A histidine on a strand of leukocyte cell-derived chemotaxin-2, here from a herring-like fish (Clupeiformes), met the tail of an 88-residue minibinder at a site rich in arginine and lysine. Every structure and every effect reported here came from computational prediction, with nothing measured.

Target sequence: MQDYYRYSTVGEKMKCAVIITLLAFAELSVYGQKFGPLCGGLNRIRGCDSQGCGNFGAKRGSRTHKGVDIICDIGTTVTAPFDVELKGQALPYSSGKQAINNGIRLEGQGLCFKLFYIKPDKFRGTVKKGQKIGTMLDIKSVYPGITPHVHVQMCDQSDPTKYI

Starting binder: NDDDSDSESDEELRELLRRMLDRLEKETGKSLPSEIKQKMIRAVVENRKGVDVNKLSEEEEAEIFDVLKNMYEDALAGGDEYEVLDPR

Structure prediction before any mutation:
Amino acid sequence: MQDYYRYSTVGEKMKCAVIITLLAFAELSVYGQKFGPLCGGLNRIRGCDSQGCGNFGAKRGSRTHKGVDIICDIGTTVTAPFDVELKGQALPYSSGKQAINNGIRLEGQGLCFKLFYIKPDKFRGTVKKGQKIGTMLDIKSVYPGITPHVHVQMCDQSDPTKYI
Amino acid sequence: NDDDSDSESDEELRELLRRMLDRLEKETGKSLPSEIKQKMIRAVVENRKGVDVNKLSEEEEAEIFDVLKNMYEDALAGGDEYEVLDPR
């Protein structure tokens, strides 16, 4: 009788510990979807300038902005917002604008997203949160009066604002 | 530009990219319009002008495939989605 109760109690504690661990892991996964700093300090959404506004959905002629712009000084180190896998080069333009036609596709925390206007250090491998992905390119050389920024775009073109 | 600006190496790169796109379409069973595929090829060639296809390492070829695959997936995901007009 004592052995039966002891085994039963141990089995229940093991099951409870597994359930608590799984619930904590699930909560951390949801909670951990916010972007850490991309460009030194807090992520600040570009306001409006002579070239447009940085918010998702802002007008771009007959189209709308399909990402969110994070202020980033030209030449600044761009860093991983969380642990990411680098999934290859991403090109924002089909032709021209070669000074800024560069970027990277990333996956992490269950998200797929792209960063445009950066020169990646590499196109494959993993990068830990806060480590260098690449360098901010000279977007002002192409768009006079623009606030320098990294363009953040979700792979499915959904609104990234909730992660900023 | 009064010459074709295409070199022999650029034409070889276009042919490689066409084969890669054919492979992607076969693997997924999903075709893209020819005009969209031509835009993708142009973007990669312009980004990698003068690349000698015959001297590519396996790693370099995989990087070229990755950029094309990313463009292909973007084009499939959102209707007119490959148009990254004015992402600024």

The binder's second helix lay along the target's loop from Gln89 to Gly96, and its third helix faced the target's Arg105, Lys114 and Arg124. In the tail, binder Pro87 rested on that histidine, His151. Each step mutated the current lead, initially the starting binder.

The first step changed glutamate 46 to lysine and arginine 48 to leucine. Glu46 had rested on target Ser95 and hydrogen-bonded to the Gly96 backbone, while Arg48 had bonded to target Gln89. Computed binding went down sharply, and no reliable pose emerged. Lysine cannot accept a hydrogen bond as glutamate does, and leucine's side chain cannot form one, so either could have been responsible.

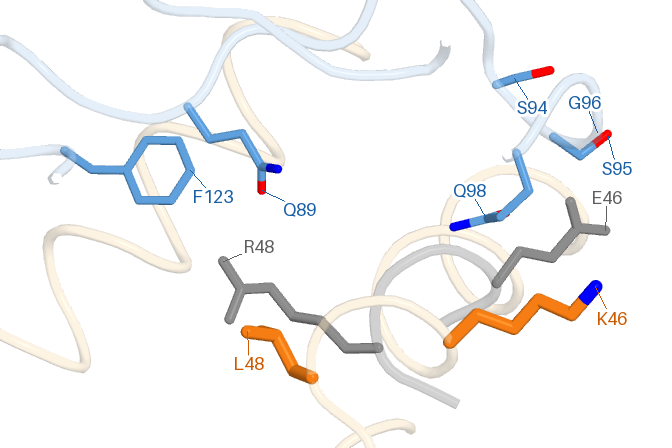
Glutamate 46 to lysine and arginine 48 to leucine near target Gln89, Ser95 and Gly96, with old side chains gray, new ones orange and target residues blue. Dashes in these pictures mark polar contacts in a single prediction; the discussion ignores those that don't recur across predictions.

Next came asparagine 70 to glutamate and tyrosine 82 to phenylalanine. Asn70 had bonded to the backbone of target Lys87 and Gln89 and leaned on Arg105; Tyr82 only grazed target Tyr93 and Ser94. Computed binding went down steeply, leaving the binder's placement uncertain. Glutamate lacks asparagine's hydrogen-bond donor, a plausible cause, though the pairing left that unproven.

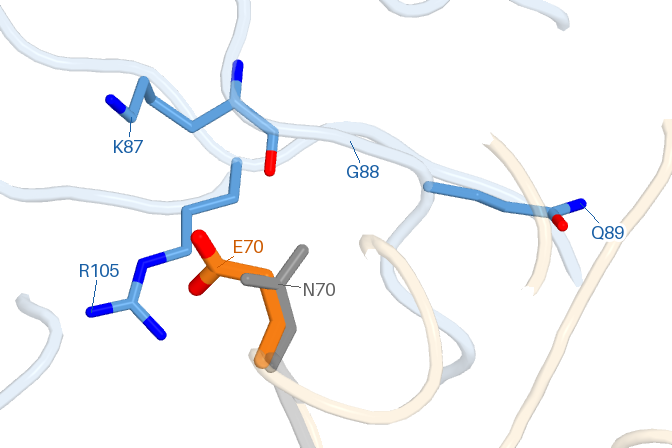
Asparagine 70 to glutamate, overlaid on the earlier pose, beside target Lys87, Gln89 and Arg105.

The third step paired alanine 43 to glycine with glutamate 81 to glutamine. Ala43 had nestled against target Ser94, their backbones hydrogen-bonded, and Glu81 had brushed target Gln157. Computed binding went down. Gly43 kept the bond but lost the packing, while Gln81 settled against target Arg63. Removing the methyl group may have loosened both contact and helix.

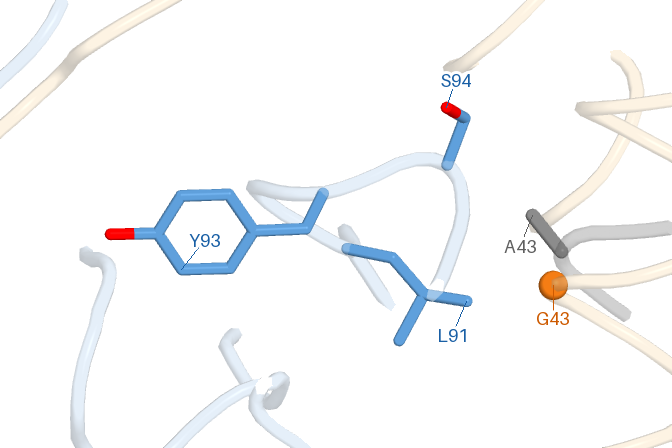
Alanine 43 to glycine near target Leu91, Tyr93 and Ser94.

Aspartate 66 to glutamate was then combined with tyrosine 82 to tryptophan. Asp66 had formed a salt bridge with target Arg124, whereas Tyr82 lay at the fringe. Computed binding went up, and this became the current lead. Glu66 kept the bridge and also reached target Lys87, while Trp82 made no lasting contact. Binder Glu83 gained a bond to target Ser94, although binder residues 67, 70 and 73 each lost a contact. Longer reach or a rearranged tail could have helped.

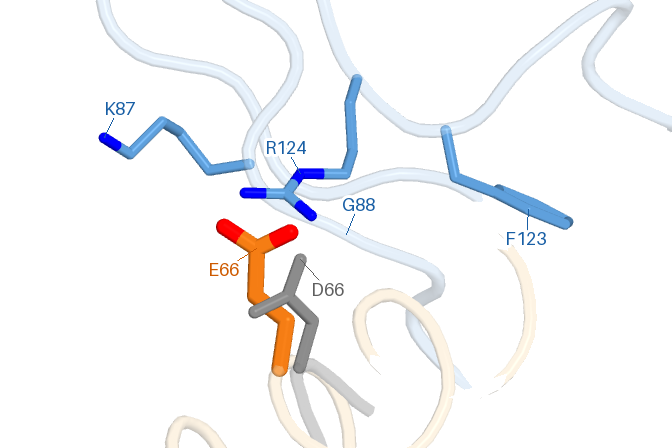
Aspartate 66 to glutamate near target Lys87 and Arg124.

In step five, glutamate 46 to leucine accompanied glutamate 63 to glycine. Glu46 had held target Ser95 and Gly96, and Glu63 had lain against target Arg124. Computed binding went down a long way. Leu46 still touched Ser95 but could not bond to Gly96, Gly63 lost touch with the target, and binder Ala43 lost its backbone bond to Ser94. Both helices had apparently weakened their grip.

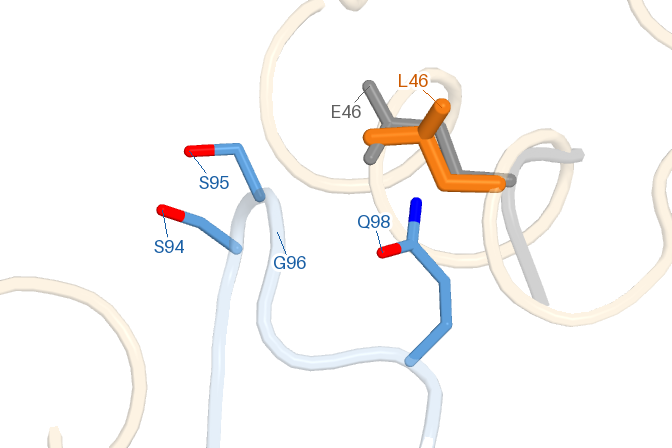
Glutamate 46 to leucine beside target Ser94, Ser95 and Gly96.

Glutamate 81 to threonine and arginine 88 to asparagine followed. Glu81 had skimmed target Gln157; Arg88 had packed against target Tyr143 and bonded through its backbone to Arg46, Arg60, Tyr117 and His149. Computed binding held steady, and the lead was kept. Thr81 stayed peripheral, and Asn88 retained only the Tyr143 contact, while binder Asp86 gained one with target Tyr93. The contacts did not explain why losing those bonds cost so little.

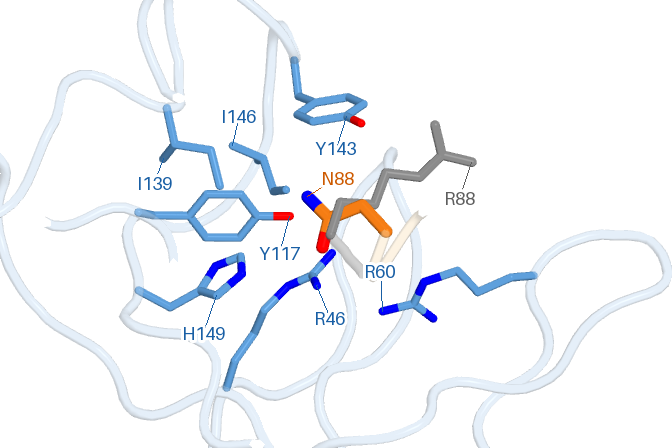
Arginine 88 to asparagine among target Arg46, Arg60, Tyr117, Tyr143 and His149.

The seventh step took glutamate 66 to glutamine and aspartate 74 to glutamate. Glu66 had contacted target Lys87 and Arg124, and Asp74 had bridged target Arg105 and Lys114. With computed binding essentially level, neither mutation was adopted. Glu74 preserved both salt bridges, suggesting that either acid fitted there. Gln66 gave up its bridge, so that charge seemed dispensable.

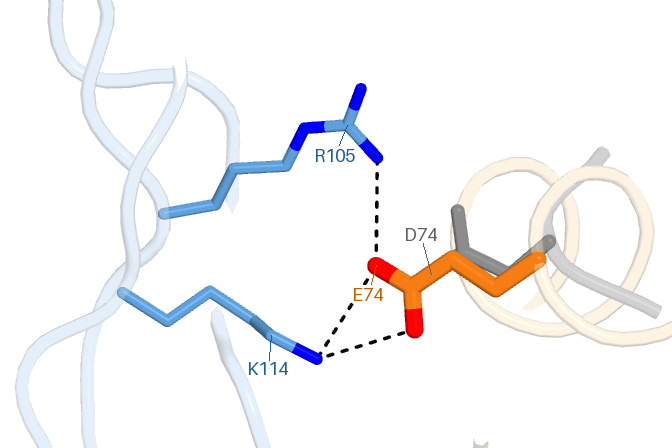
Aspartate 74 to glutamate facing target Arg105 and Lys114.

Then came asparagine 47 to tyrosine and arginine 88 to alanine. Asn47 had bonded to target Gln89 and the Asn101 backbone while resting on Leu91; Arg88 had sat against target Tyr143. Computed binding went down heavily, with no dependable pose. Since position 88 had tolerated asparagine, a bulky ring disrupting the bonds at 47 was the likelier cause, although alanine may have been too small at 88.

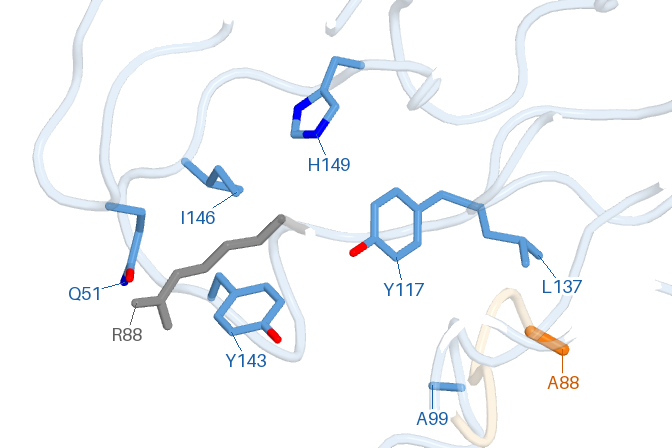
Arginine 88 to alanine, overlaid on the earlier pose, near target Tyr117, Tyr143 and Ile146.

Step nine introduced glutamate 46 to arginine and arginine 48 to histidine, at the residues that bonded to target Gly96 and Gln89, respectively. Computed binding went down drastically, and the model could not place the binder with confidence. All three replacements of Glu46 had now accompanied large losses, consistent with a need for its carboxylate, though none was tested alone.

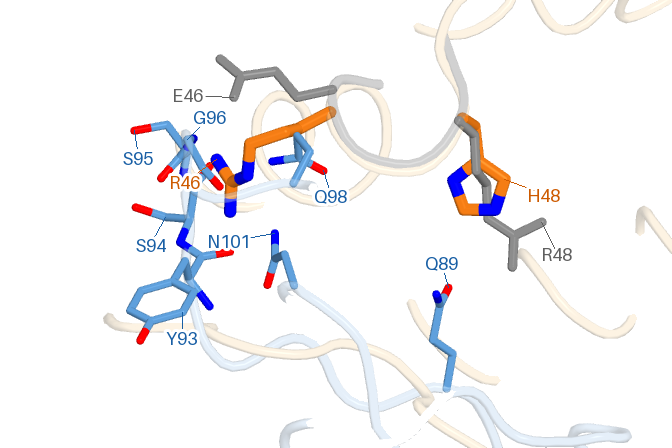
Glutamate 46 to arginine and arginine 48 to histidine, overlaid on the earlier pose, near target Gln89, Ser95 and Gly96.

The tenth step shortened two acids, glutamate 66 to aspartate and glutamate 83 to aspartate. Glu66 had touched target Lys87 and Arg124, and Glu83 had packed against and bonded to target Ser94. Computed binding scarcely moved, so the lead stood. Asp66 kept the salt bridge and Asp83 the hydrogen bond. This reversal at 66 cast doubt on extra reach as the source of the gain in step four.

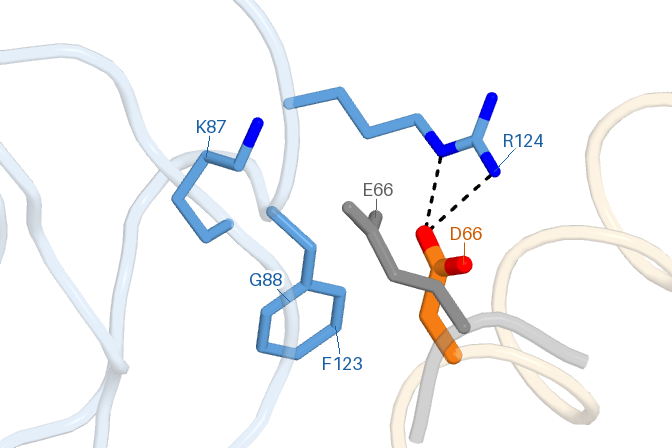
Glutamate 66 to aspartate near target Lys87 and Arg124.

Glutamate 66 to arginine came next, with leucine 85 to tyrosine. Glu66 had been paired with target Arg124, and Leu85 had leaned on target Arg63. Computed binding stayed about the same, and neither was retained. Arg66 lay against Arg124 despite their like charges, and Tyr85 took over the Arg63 contact. Position 66 was perhaps exposed enough for water to screen the repulsion.

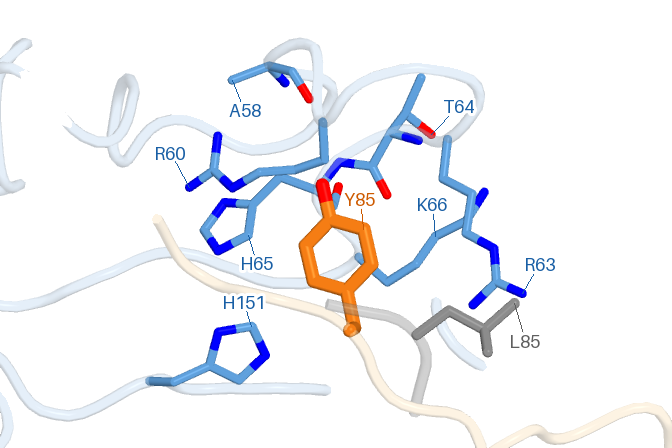
Leucine 85 to tyrosine near target Arg60, Arg63 and His65.

Step twelve changed aspartate 74 to glycine and glutamate 83 to threonine, where the old acids had engaged the target's Arg105 and Lys114, and its Ser94, respectively. Computed binding went down markedly, and no trustworthy pose remained. Glycine could form neither salt bridge and tends to weaken helices, though threonine may have contributed.

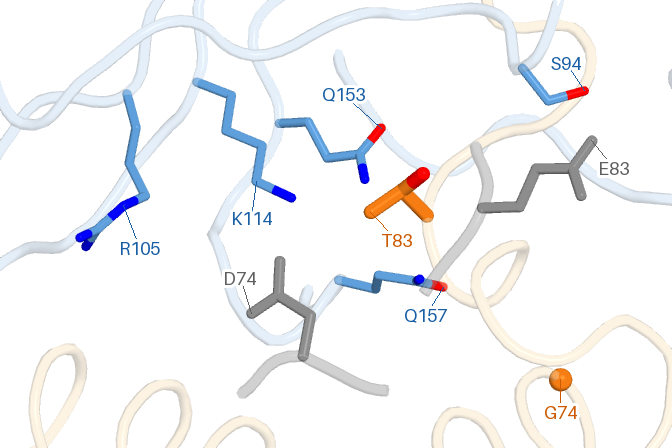
Aspartate 74 to glycine and glutamate 83 to threonine near target Ser94, Arg105 and Lys114.

Glutamate 63 to aspartate was then tried with glycine 78 to asparagine. Glu63 had rested on target Arg124, while Gly78 had no persistent contact. Computed binding went up, and both mutations entered the current lead. Asp63 formed a salt bridge with Arg124 and packed against target Phe123; Asn78 grazed target Cys155 and Gln157. Binder Glu59 also engaged Arg124 as Glu66 let go, and binder Glu46 gained a bond to target Ser95. The regrouping of acids around Arg124 probably helped, though Asn78 may have shared the credit.

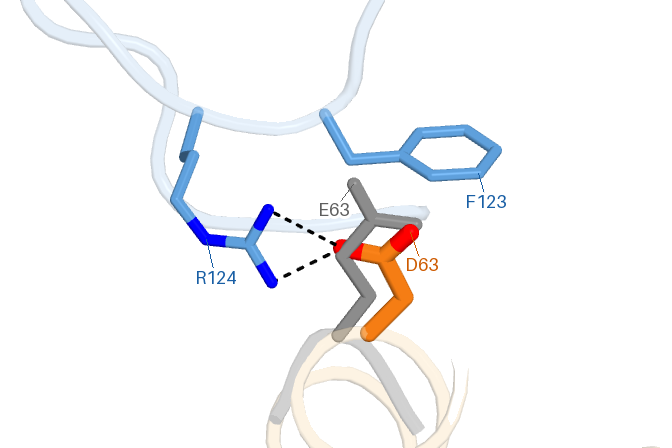
Glutamate 63 to aspartate beside target Phe123 and Arg124.

Serine 34 to alanine and alanine 77 to isoleucine altered two residues without stable target contacts. Computed binding showed no real change, and the lead remained. Neither new side chain engaged the target, which probably explained the indifference, although binder Asn70 and Asn78 picked up contacts.

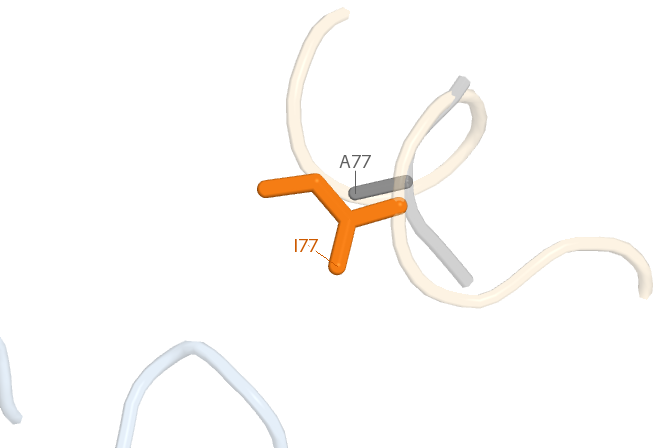
Alanine 77 to isoleucine, with no target residue near enough to draw.

Another step combined aspartate 74 to leucine with aspartate 86 to proline. Asp74 had bridged target Arg105 and Lys114, and Asp86 had lain against target Arg60. Computed binding went down severely, without a credible pose. Leucine offered the basic pair no counter-charge, and proline may have distorted the tail.

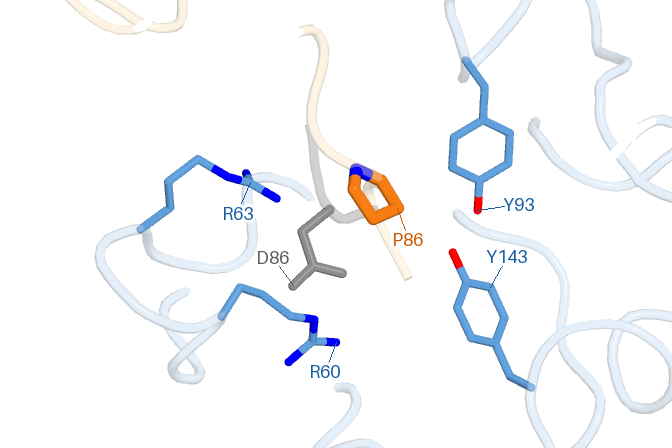
Aspartate 86 to proline near target Arg60, Arg63 and Tyr93.

The best design was the lead from step thirteen, carrying Asp63, Glu66, Asn78 and Trp82. Its computed binding was far above the starting binder's, and its interface was predicted with confidence.

Final binder: NDDDSDSESDEELRELLRRMLDRLEKETGKSLPSEIKQKMIRAVVENRKGVDVNKLSEEEEADIFEVLKNMYEDALANGDEWEVLDPR

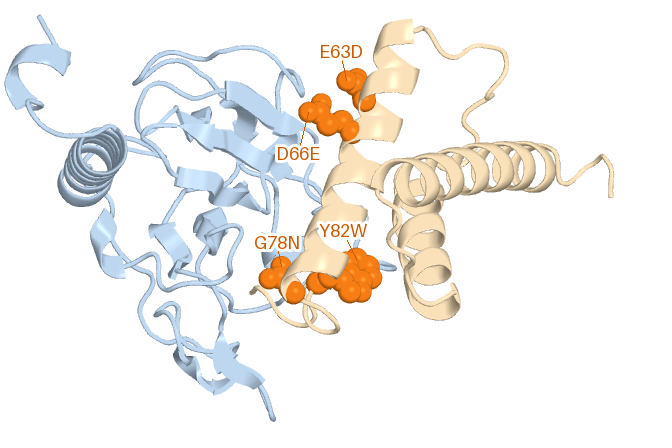
The final complex, with the target pale blue, the binder pale orange and side chains that differ from the start as orange spheres.

Since mutations always came in pairs, the lessons remained inferences. The predictions favored an acid of either length at binder position 74, facing target Arg105 and Lys114, and aspartate at 63, joining binder Glu59 around target Arg124. Along the target's Gln89 to Gly96 loop, they favored a snug alanine at 43 and the hydrogen-bonding side chains of Glu46, Asn47, Arg48 and Asn70, with an acid at 83 for target Ser94. The tail's Asp86 and Pro87 stayed against target Arg60 and His151 in the best design, while binder positions 34, 66, 77, 81 and 85 accepted substitutions and 88 accepted asparagine. The predictions argued against basic or greasy residues at 46, bulk at 47, loss of charge at 74, and glycine at helical contact positions.